The starting design was a 77-residue minibinder that laid two helices and the loop between them against a DUF1643 domain-containing protein. All structures and binding effects described here were computed, and none was measured.

Target sequence: MSATISADGVYRYELSRSLYRLSPTAGGTCLFVMLNPSTADANTDDPTIRRCIGFAAAWDFAQFDVVNLFAYRATDPADLLRARAAGDDVVGPDNDEHIVNAHRRADRTVVAWGAKAPADRVADVVDMLGRGLYCLGTTKDGSPRHPLYVRADTDLVEWGSNA

Starting design: QELSPELRYALDLFRQMAKDAAEVVANAPDDDDDDLPPGYSPDDIVRDYLRQGYDYFRRFQPNFDNDDIREFLRRHQ

Co-folded model of the target and the binder:
């Protein structure tokens, strides 16, 4: 279990989990790209991370990594959006580098930021990630669903213009 | 009886998933919110989270059916 958190604790750039207990013979790395970090850290999972454990284990990955559109730590997405509106740097100065490097290492990239993600940030990150993205299904506006609100047996589907 | 590290891990993970189901239901989006898929009721959420928890036990005990898992959970409450 690991997490990369800024020295001031404001940003969580990356979180990683090994699945060796659930998938001891599995290989490969799954990347989840979500909206922003909540309470999970190097030693503590939250409901979202526990859901990701279930999905990545069911897909037979050896580990998963988590990055976010915004590295700013907030339990309530409304706090994230208020901080952004106030002019705070909610992306985080190192976040784009973590996104790109984590995507390069991943065997499968799963986007899952939900319908409330700001469209301009989504466009920036999609440009970084390129083709070959997957999701857990889409909302009516085409946004990739968050892991908390999809069935555990949901299959990955291709997402974005590379369908 | 003494639990293996793997079964203790699965039991602890299941307990956390059960708590998560309750929290997710309490905070679920409204029916008309795009974030919640059609036909995914509060009862479906609870059932689905517990199903994922059962899958953890089957990773360590692949011959367990759901009744075997329920008995195990009952005995280790």
């Amino acid at each position: 279990m690991s997490a990369t958190i800024s020295a001031d604790g404001v940003y969580r750039y990356e979180l990683s989990r090994s699945l060796y207990r659930l998938s001891p013979t599995a290989g490969g790395t799954c990347l989840f790209v979500m909206l922003n970090p909540s309470t999970a850290d190097a030693n503590t999972d939250d409901p979202t991370i526990r859901r990701c454990i279930g999905f990545a284990a069911a897909w037979d990955f050896a580990q998963f990594d988590v990055v976010n559109l915004f590295a700013y730590r907030a339990t309530d997405p409304a706090d994230l959006l208020r901080a952004r509106a106030a002019g705070d740097d909610v992306v985080g100065p190192d976040n784009d580098e973590h996104i790109v490097n984590a995507h390069r290492r991943a065997d499968r990239t799963v986007v899952a930021w939900g319908a409330k993600a700001p469209a301009d940030r989504v466009a920036d990150v999609v440009d970084m990630l390129g083709r070959g993205l997957y999701c857990l299904g889409t909302t009516k506006d085409g946004s990739p669903r968050h892991p908390l609100y999809v069935r555990a047996d949901t299959d990955l589907v291709e997402w974005g213009s590379n369908a | 009886q003494e639990l293996s590290p793997e079964l203790r891990y699965a039991l602890d993970l299941f307990r956390q998933m059960a708590k998560d189901a309750a929290e997710v239901v309490a905070n679920a989006p409204d029916d008309d919110d795009d974030d919640l898929p059609p036909g995914y009721s509060p009862d479906d959420i609870v059932r689905d989270y517990l199903r994922q928890g059962y899958d953890y036990f089957r990773r360590f005990q692949p011959n367990f059916d759901n009744d075997d898992i329920r008995e195990f959970l009952r005995r280790h409450q």

The binder's first helix ran past target P47 and R50, while the second covered target R51 and G54 and reached A152 and D153. The connecting loop, rich in aspartate, draped over target K140, R145 and Y149. This design was the first lead.

## Variant 1: D20→V and D34→E

With D20→V in the first helix and D34→E in the loop, the modelled interface deteriorated sharply. Binder D20 had formed a salt bridge with target R50, and binder D34 had rested against target T139 and K140. Valine cannot pair with arginine, but the variant could not be placed reliably on the target, so its contacts offered no explanation.

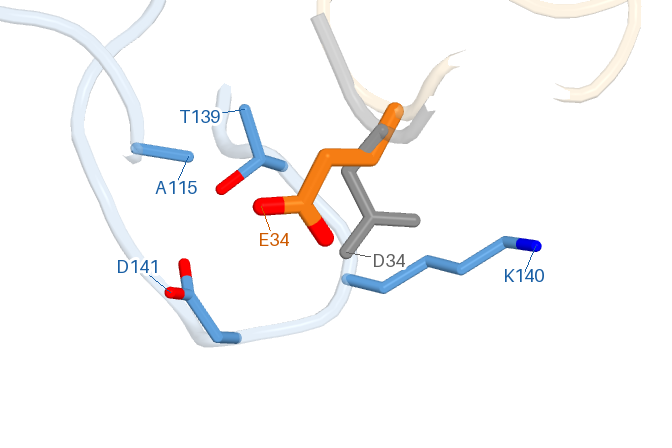
D34→E near target T139, K140 and D141, with the old side chain gray, the new one orange and target residues blue. Throughout, dashed lines are the polar contacts of just the one model drawn; the description keeps to bonds found in a majority of the models.

## Variant 2: V24→I

V24→I, in the first helix, was predicted to weaken binding. Isoleucine kept valine's contact with target Y149 and also reached L148, but binder P37 left target Y149 and binder D35 lost its hydrogen bond to target A115. The extra methyl group may have nudged the loop aside.

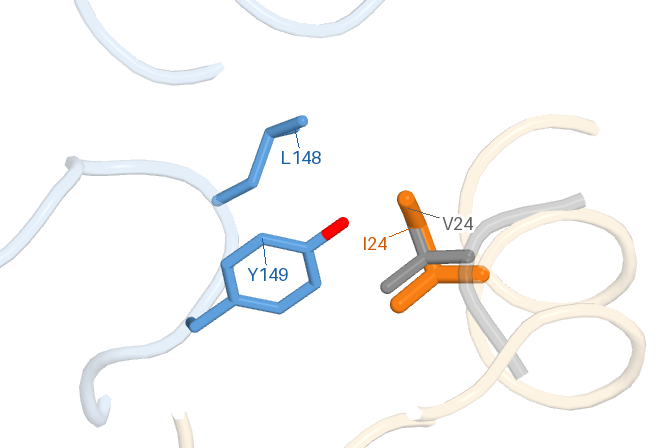
V24→I beside target L148 and Y149.

## Variant 3: D20→I and D34→Y

The variant combining D20→I and D34→Y was predicted to bind much more weakly. Isoleucine lay against target P47 and R50 without the salt bridge. Tyrosine sat by target H146 and Y149 instead of T139 and K140, and neighbouring binder D35 lost its links to target A115 and K116. Removing two acids from a basic surface probably hurt, though their shares could not be separated.

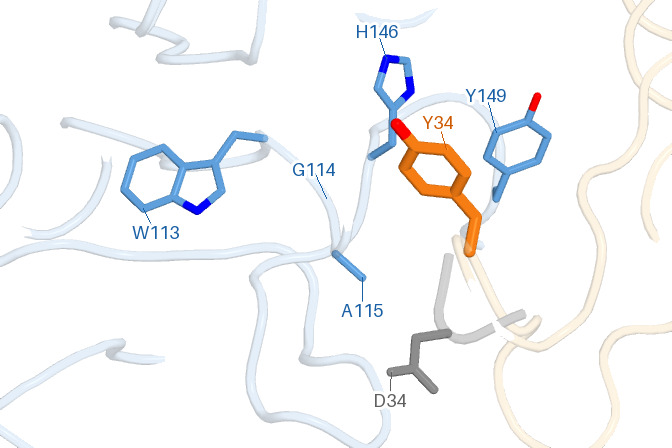
D34→Y, with the old binder laid onto the new pose, near target W113, H146 and Y149.

## Variant 4: Y40→M

The loop change Y40→M left predicted binding about the same and was not kept. Tyrosine had touched target Y149 through R151 and hydrogen-bonded to target R51 and the V150 backbone, whereas methionine touched only R151. Those hydrogen bonds apparently added little net benefit.

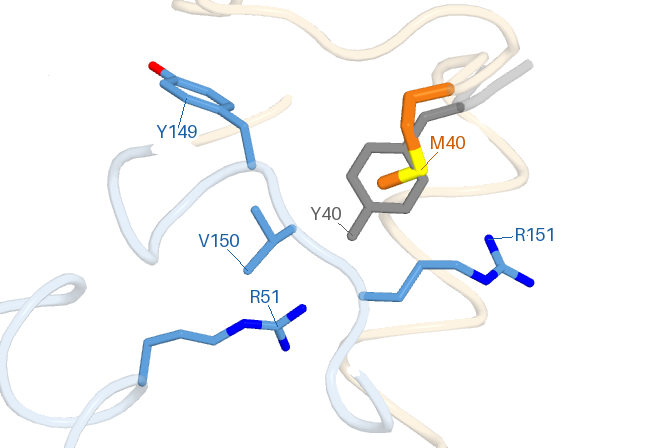
Y40→M among target R51, Y149, V150 and R151.

## Variant 5: Y49→W

Y49→W, in the second helix, made the modelled interface deteriorate. Tyrosine had leaned on target R51 and hydrogen-bonded to the backbone of target L148. Tryptophan spread across target P47, R51 and L148 but lost that bond, suggesting that broader contact could not replace a well-placed hydroxyl.

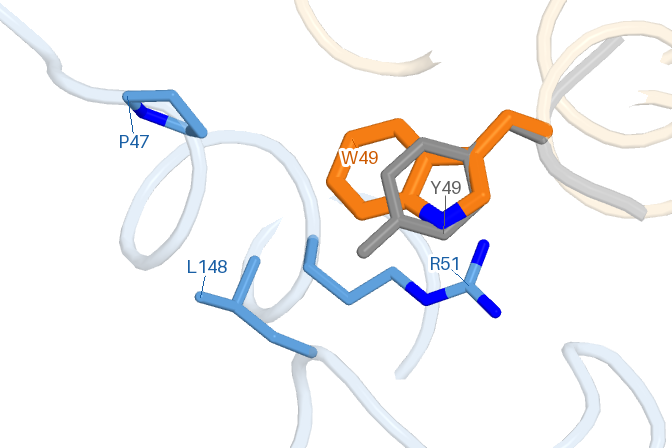
Y49→W against target P47, R51 and L148.

## Variant 6: D35→W

With D35→W in the loop, the design was predicted to bind more tightly and became the current lead. Aspartate had made a salt bridge with target K116 and hydrogen bonds with A115 and R145. Tryptophan exchanged these for contact with target Y149, while binder D34 gained a salt bridge to target R145 and binder P37 reached target V150. Aromatic packing and a resettled loop plausibly outweighed the lost polar contacts, which must compete with water.

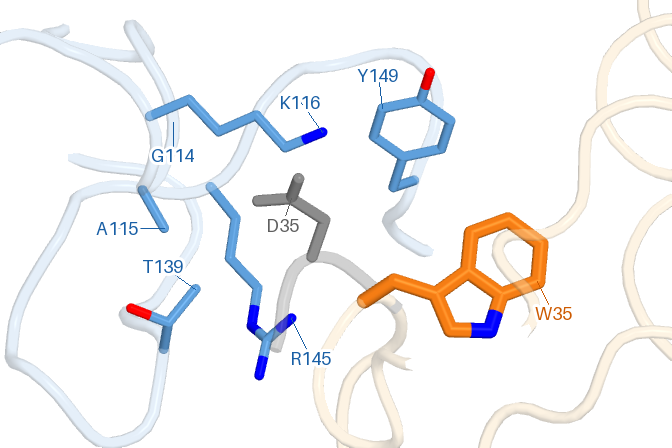
D35→W near target A115, K116, R145 and Y149.

## Variant 7: L13→F and Y40→M

The modelled interface improved when L13→F and Y40→M were added, and both were carried forward with W35 in the current lead. On the first helix, phenylalanine kept leucine's contact with target R50 and extended to I53. Methionine lay on target V150 and R151, as had the tyrosine, which by now lacked its earlier hydrogen bonds. The added hydrophobic contact is a tempting explanation, since Y40→M had been neutral in the starting design, but L13→F was never tried alone.

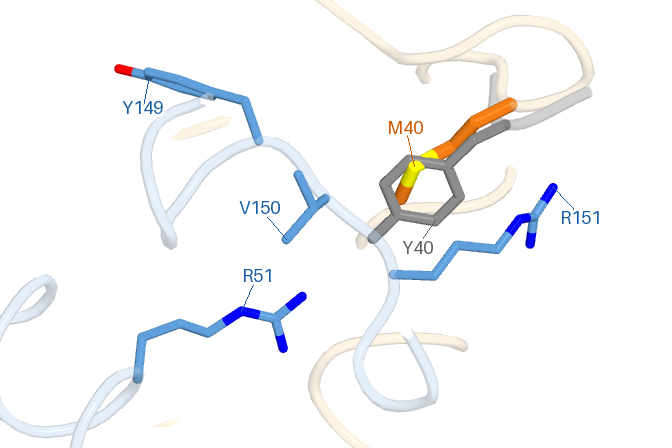
Y40→M beside target R51, Y149, V150 and R151.

## Variant 8: W35→E and Y49→I

Predicted binding became far weaker with W35→E and Y49→I. Glutamate made a backbone hydrogen bond to target R145 but gave up tryptophan's contact with target Y149. The shorter isoleucine only grazed target R51 and lost both the packing and the hydrogen bond at target L148. The loss of either aromatic ring could have contributed.

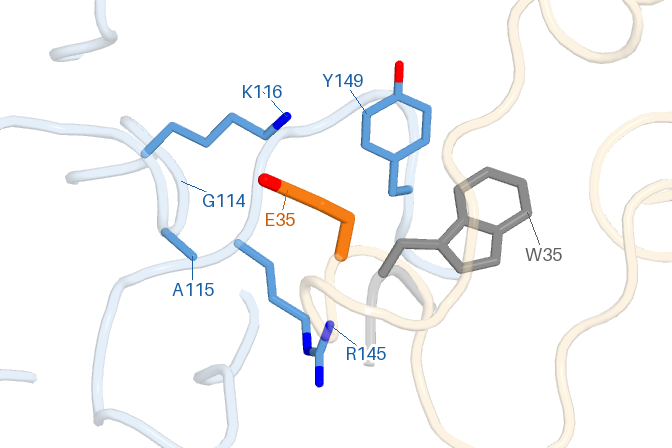
W35→E near target K116, R145 and Y149.

## Variant 9: V25→A

Trimming the first helix with V25→A caused the modelled interface to deteriorate. Neither side chain made lasting contact with the target, yet binder P37 and M40 both came away from target V150. The effect seemed indirect, with valine perhaps supporting the binder's own fold.

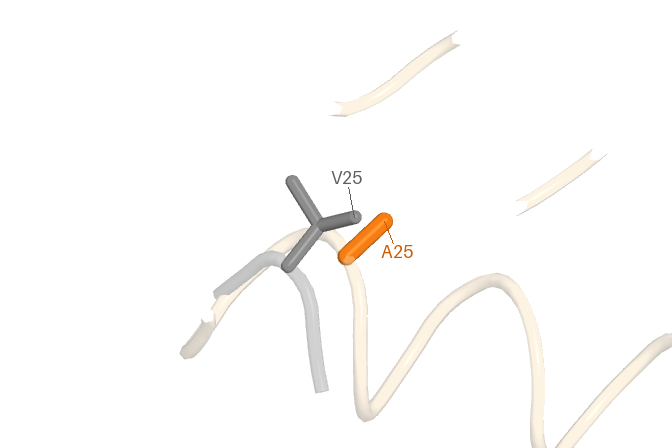
V25→A, with no target residue close enough to be drawn.

## Variant 10: I45→L and Y49→I

The second-helix pair I45→L and Y49→I gave a design predicted to bind more weakly. Leucine gained a contact with target Y149, while binder I49 stayed on target R51 but lost tyrosine's hold on target L148. The binder's own R51 also lost its salt bridge to target D153. The new packing apparently did not cover these losses.

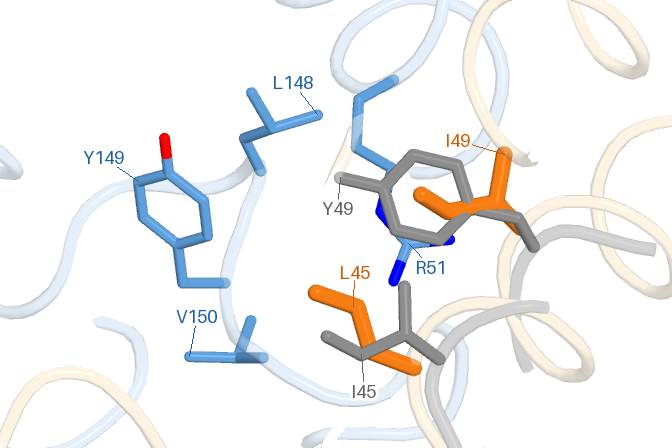
Y49→I and I45→L near target R51, L148, Y149 and V150.

## Variant 11: E6→K and Y9→E

After E6→K and Y9→E, early in the first helix, the modelled interface deteriorated. Binder E6 had rested on target Y20, and binder Y9 had brushed target D45 and I53. Neither replacement held a steady contact, so this end may have loosened. The distant salt bridge from binder R51 to target D153 disappeared too.

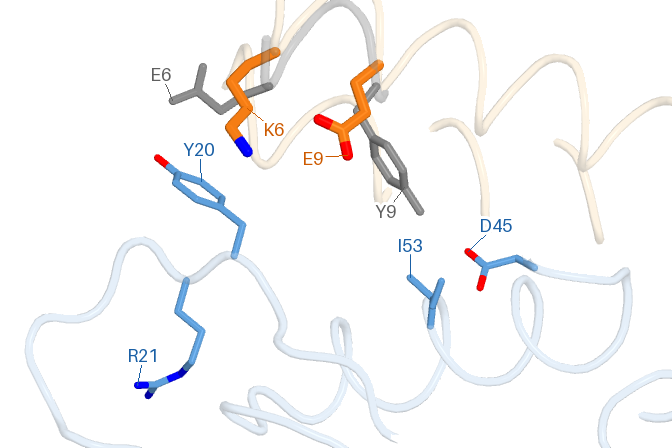
E6→K and Y9→E near target Y20, R21, D45 and I53.

## Variant 12: P37→W

P37→W was predicted to make binding weaker. The loop proline had sat against target R145 and V150, whereas tryptophan lay on Y149 and V150 and hydrogen-bonded to the Y149 backbone. Meanwhile, binder D33 and D34 lost contacts with target K140. Proline's rigidity may have helped keep those acids in position.

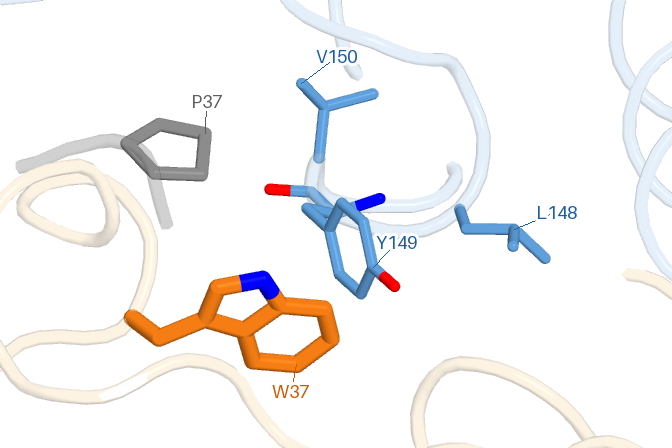
P37→W, with the old binder laid onto the new pose, beside target L148, Y149 and V150.

## Variant 13: E6→M and M40→D

Together, E6→M and M40→D weakened predicted binding. Binder M6 preserved the contact with target Y20, but binder D40 touched only target R151, losing V150 and forming no salt bridge. A short acid may suit this partly hydrophobic spot poorly, although its effect was not isolated.

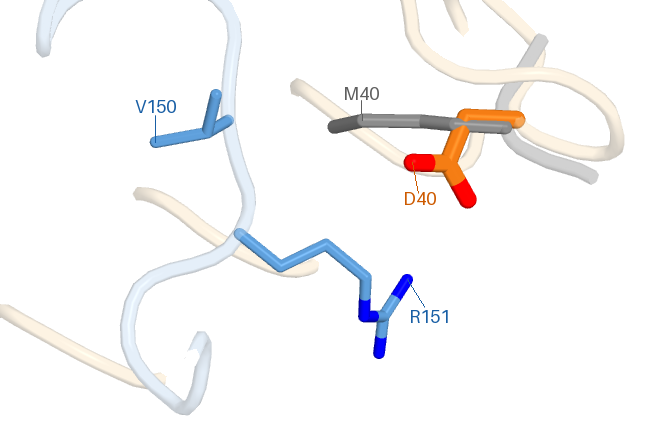
M40→D beside target V150 and R151.

## Variant 14: D34→E and Q52→E

The modelled interface deteriorated greatly with D34→E and Q52→E. The longer loop acid stayed on target K140 but lost T139 and the salt bridge to R145. On the second helix, binder E52 gained a salt bridge to target R51, but lost glutamine's hydrogen bonds to that residue and its contact with target G54. Glutamate cannot donate a hydrogen bond as an amide does, so exact reach and bonding pattern may have mattered more than added charge.

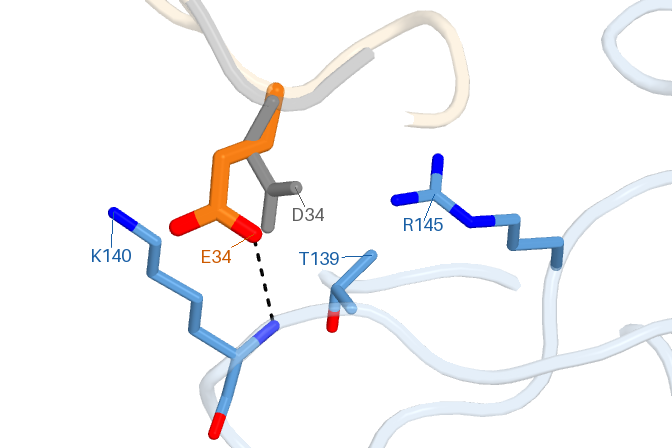
D34→E beside target T139, K140 and R145.

## Variant 15: W35→E and Y49→M

A design carrying W35→E and Y49→M was predicted to bind far more weakly. This time glutamate did touch target Y149, while methionine merely skimmed target R51 and L148 and lacked tyrosine's hydrogen bond. As in variant 8, two broad rings had gone at once, and simply reaching target Y149 seemed insufficient to compensate.

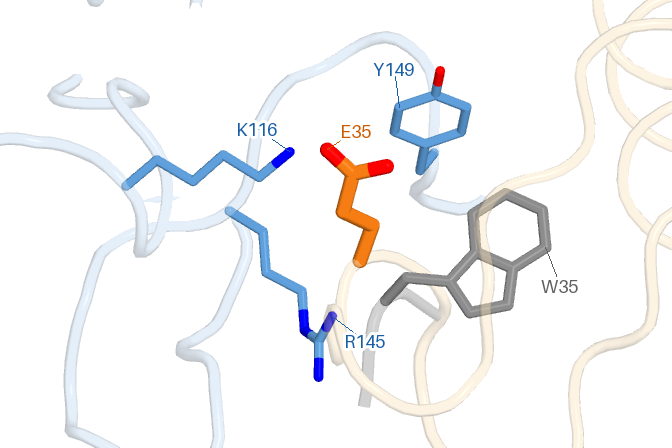
W35→E among target K116, R145 and Y149.

## Variant 16: Q16→R and F60→Q

With Q16→R in the first helix and F60→Q in the second, the modelled interface deteriorated. Arginine kept glutamine's contact with target R50 but brought two positive charges together. Binder Q60 touched target L22, whereas phenylalanine had lain on target Y20. Repulsion and lost aromatic packing were both plausible costs.

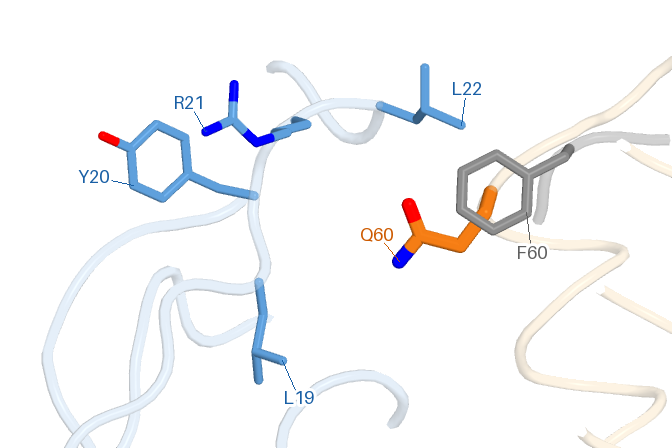
F60→Q near target L19, Y20, R21 and L22.

## Variant 17: W35→V

W35→V gave weaker predicted binding. Valine still met target Y149 and made a backbone hydrogen bond to target R145, but binder P37 and M40 slipped off target V150. Hydrophobicity alone therefore seemed inadequate, and tryptophan's size may have helped seat the whole loop.

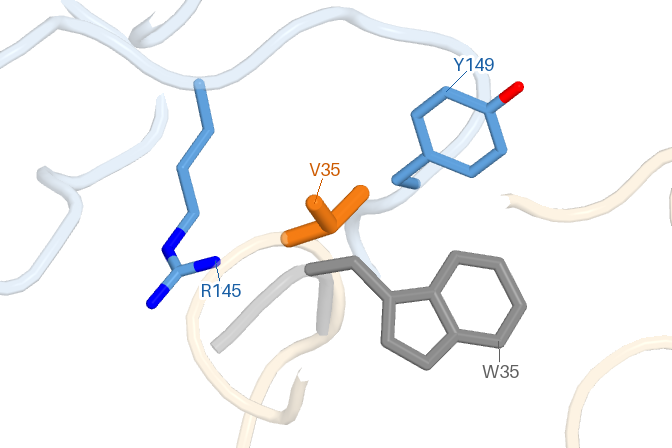
W35→V beside target R145 and Y149.

## Variant 18: F60→Q

On its own, F60→Q made the modelled interface deteriorate. Glutamine remained against target Y20 and even hydrogen-bonded to its backbone, while binder E6 lost contact with that tyrosine. This edge of the site appeared to prefer an aromatic ring to an extra polar bond.

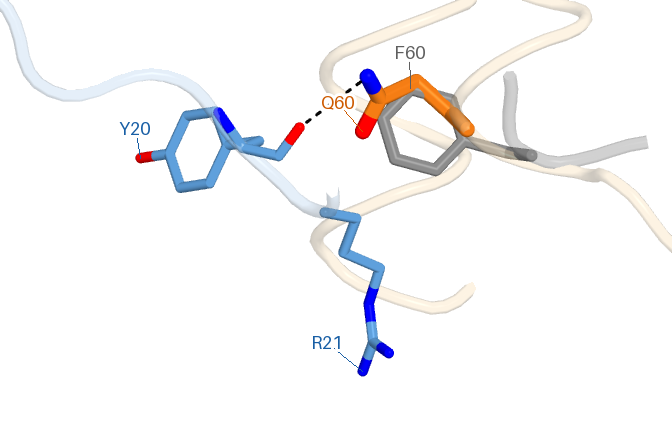
F60→Q beside target Y20 and R21.

## Variant 19: E6→D and L36→K

E6→D with L36→K was predicted to weaken binding greatly. The shorter aspartate no longer reached target Y20. In the loop, leucine had rested on target Y149, but lysine scarcely met either Y149 or R145, and binder D34 lost its salt bridge to target R145. A positive charge beside this basic patch may have unsettled the loop, though neither change was tested alone.

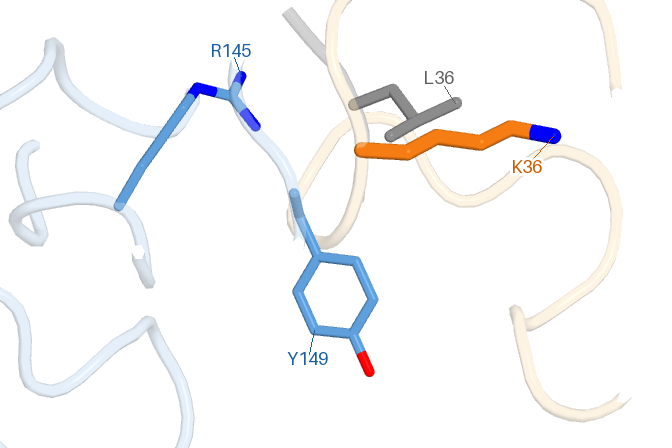
L36→K near target R145 and Y149.

## The final design

The best design overall was variant 7, carrying L13→F, D35→W and Y40→M. It was predicted to bind far more tightly than the starting design.

Final sequence: QELSPELRYALDFFRQMAKDAAEVVANAPDDDDDWLPPGMSPDDIVRDYLRQGYDYFRRFQPNFDNDDIREFLRRHQ

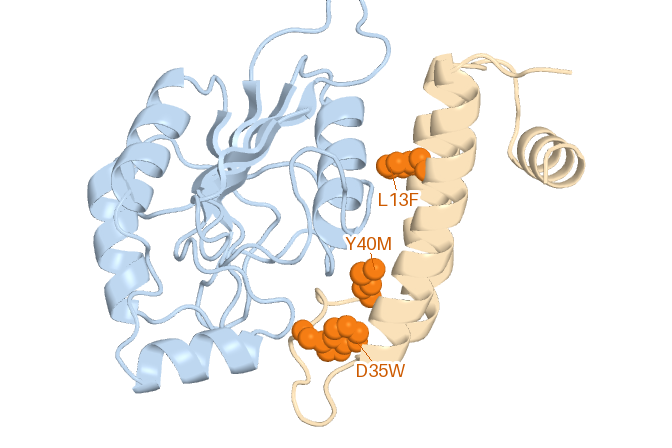
The whole final complex, with the target pale blue, the binder pale orange and the side chains that differ from the start as orange spheres.

## What this target wants

The predictions favored a binder loop that covers target Y149 and V150 with nonpolar side chains: a large aromatic at 35, leucine at 36, proline at 37 and methionine or tyrosine at 40. On the binder's helices, they favored tyrosine at 49, bonded to the backbone of target L148, and phenylalanine at 60 against target Y20. The best model also placed binder F13 on target R50 and I53 and the amide of binder Q52 on target R51, although neither was tested separately.

Around this packing, binder D20, D34 and D48 paired with target R50, R145 and R51, respectively. The basic surface did not make acids welcome everywhere, however, as variants introducing them at binder positions 35, 40 or 52 all fared worse, each alongside another change. The predictions also argued against positive charges near target R50 or R145, against trimming binder V25 despite its lack of direct contact, and against gaining a local contact at the expense of the loop's overall fit.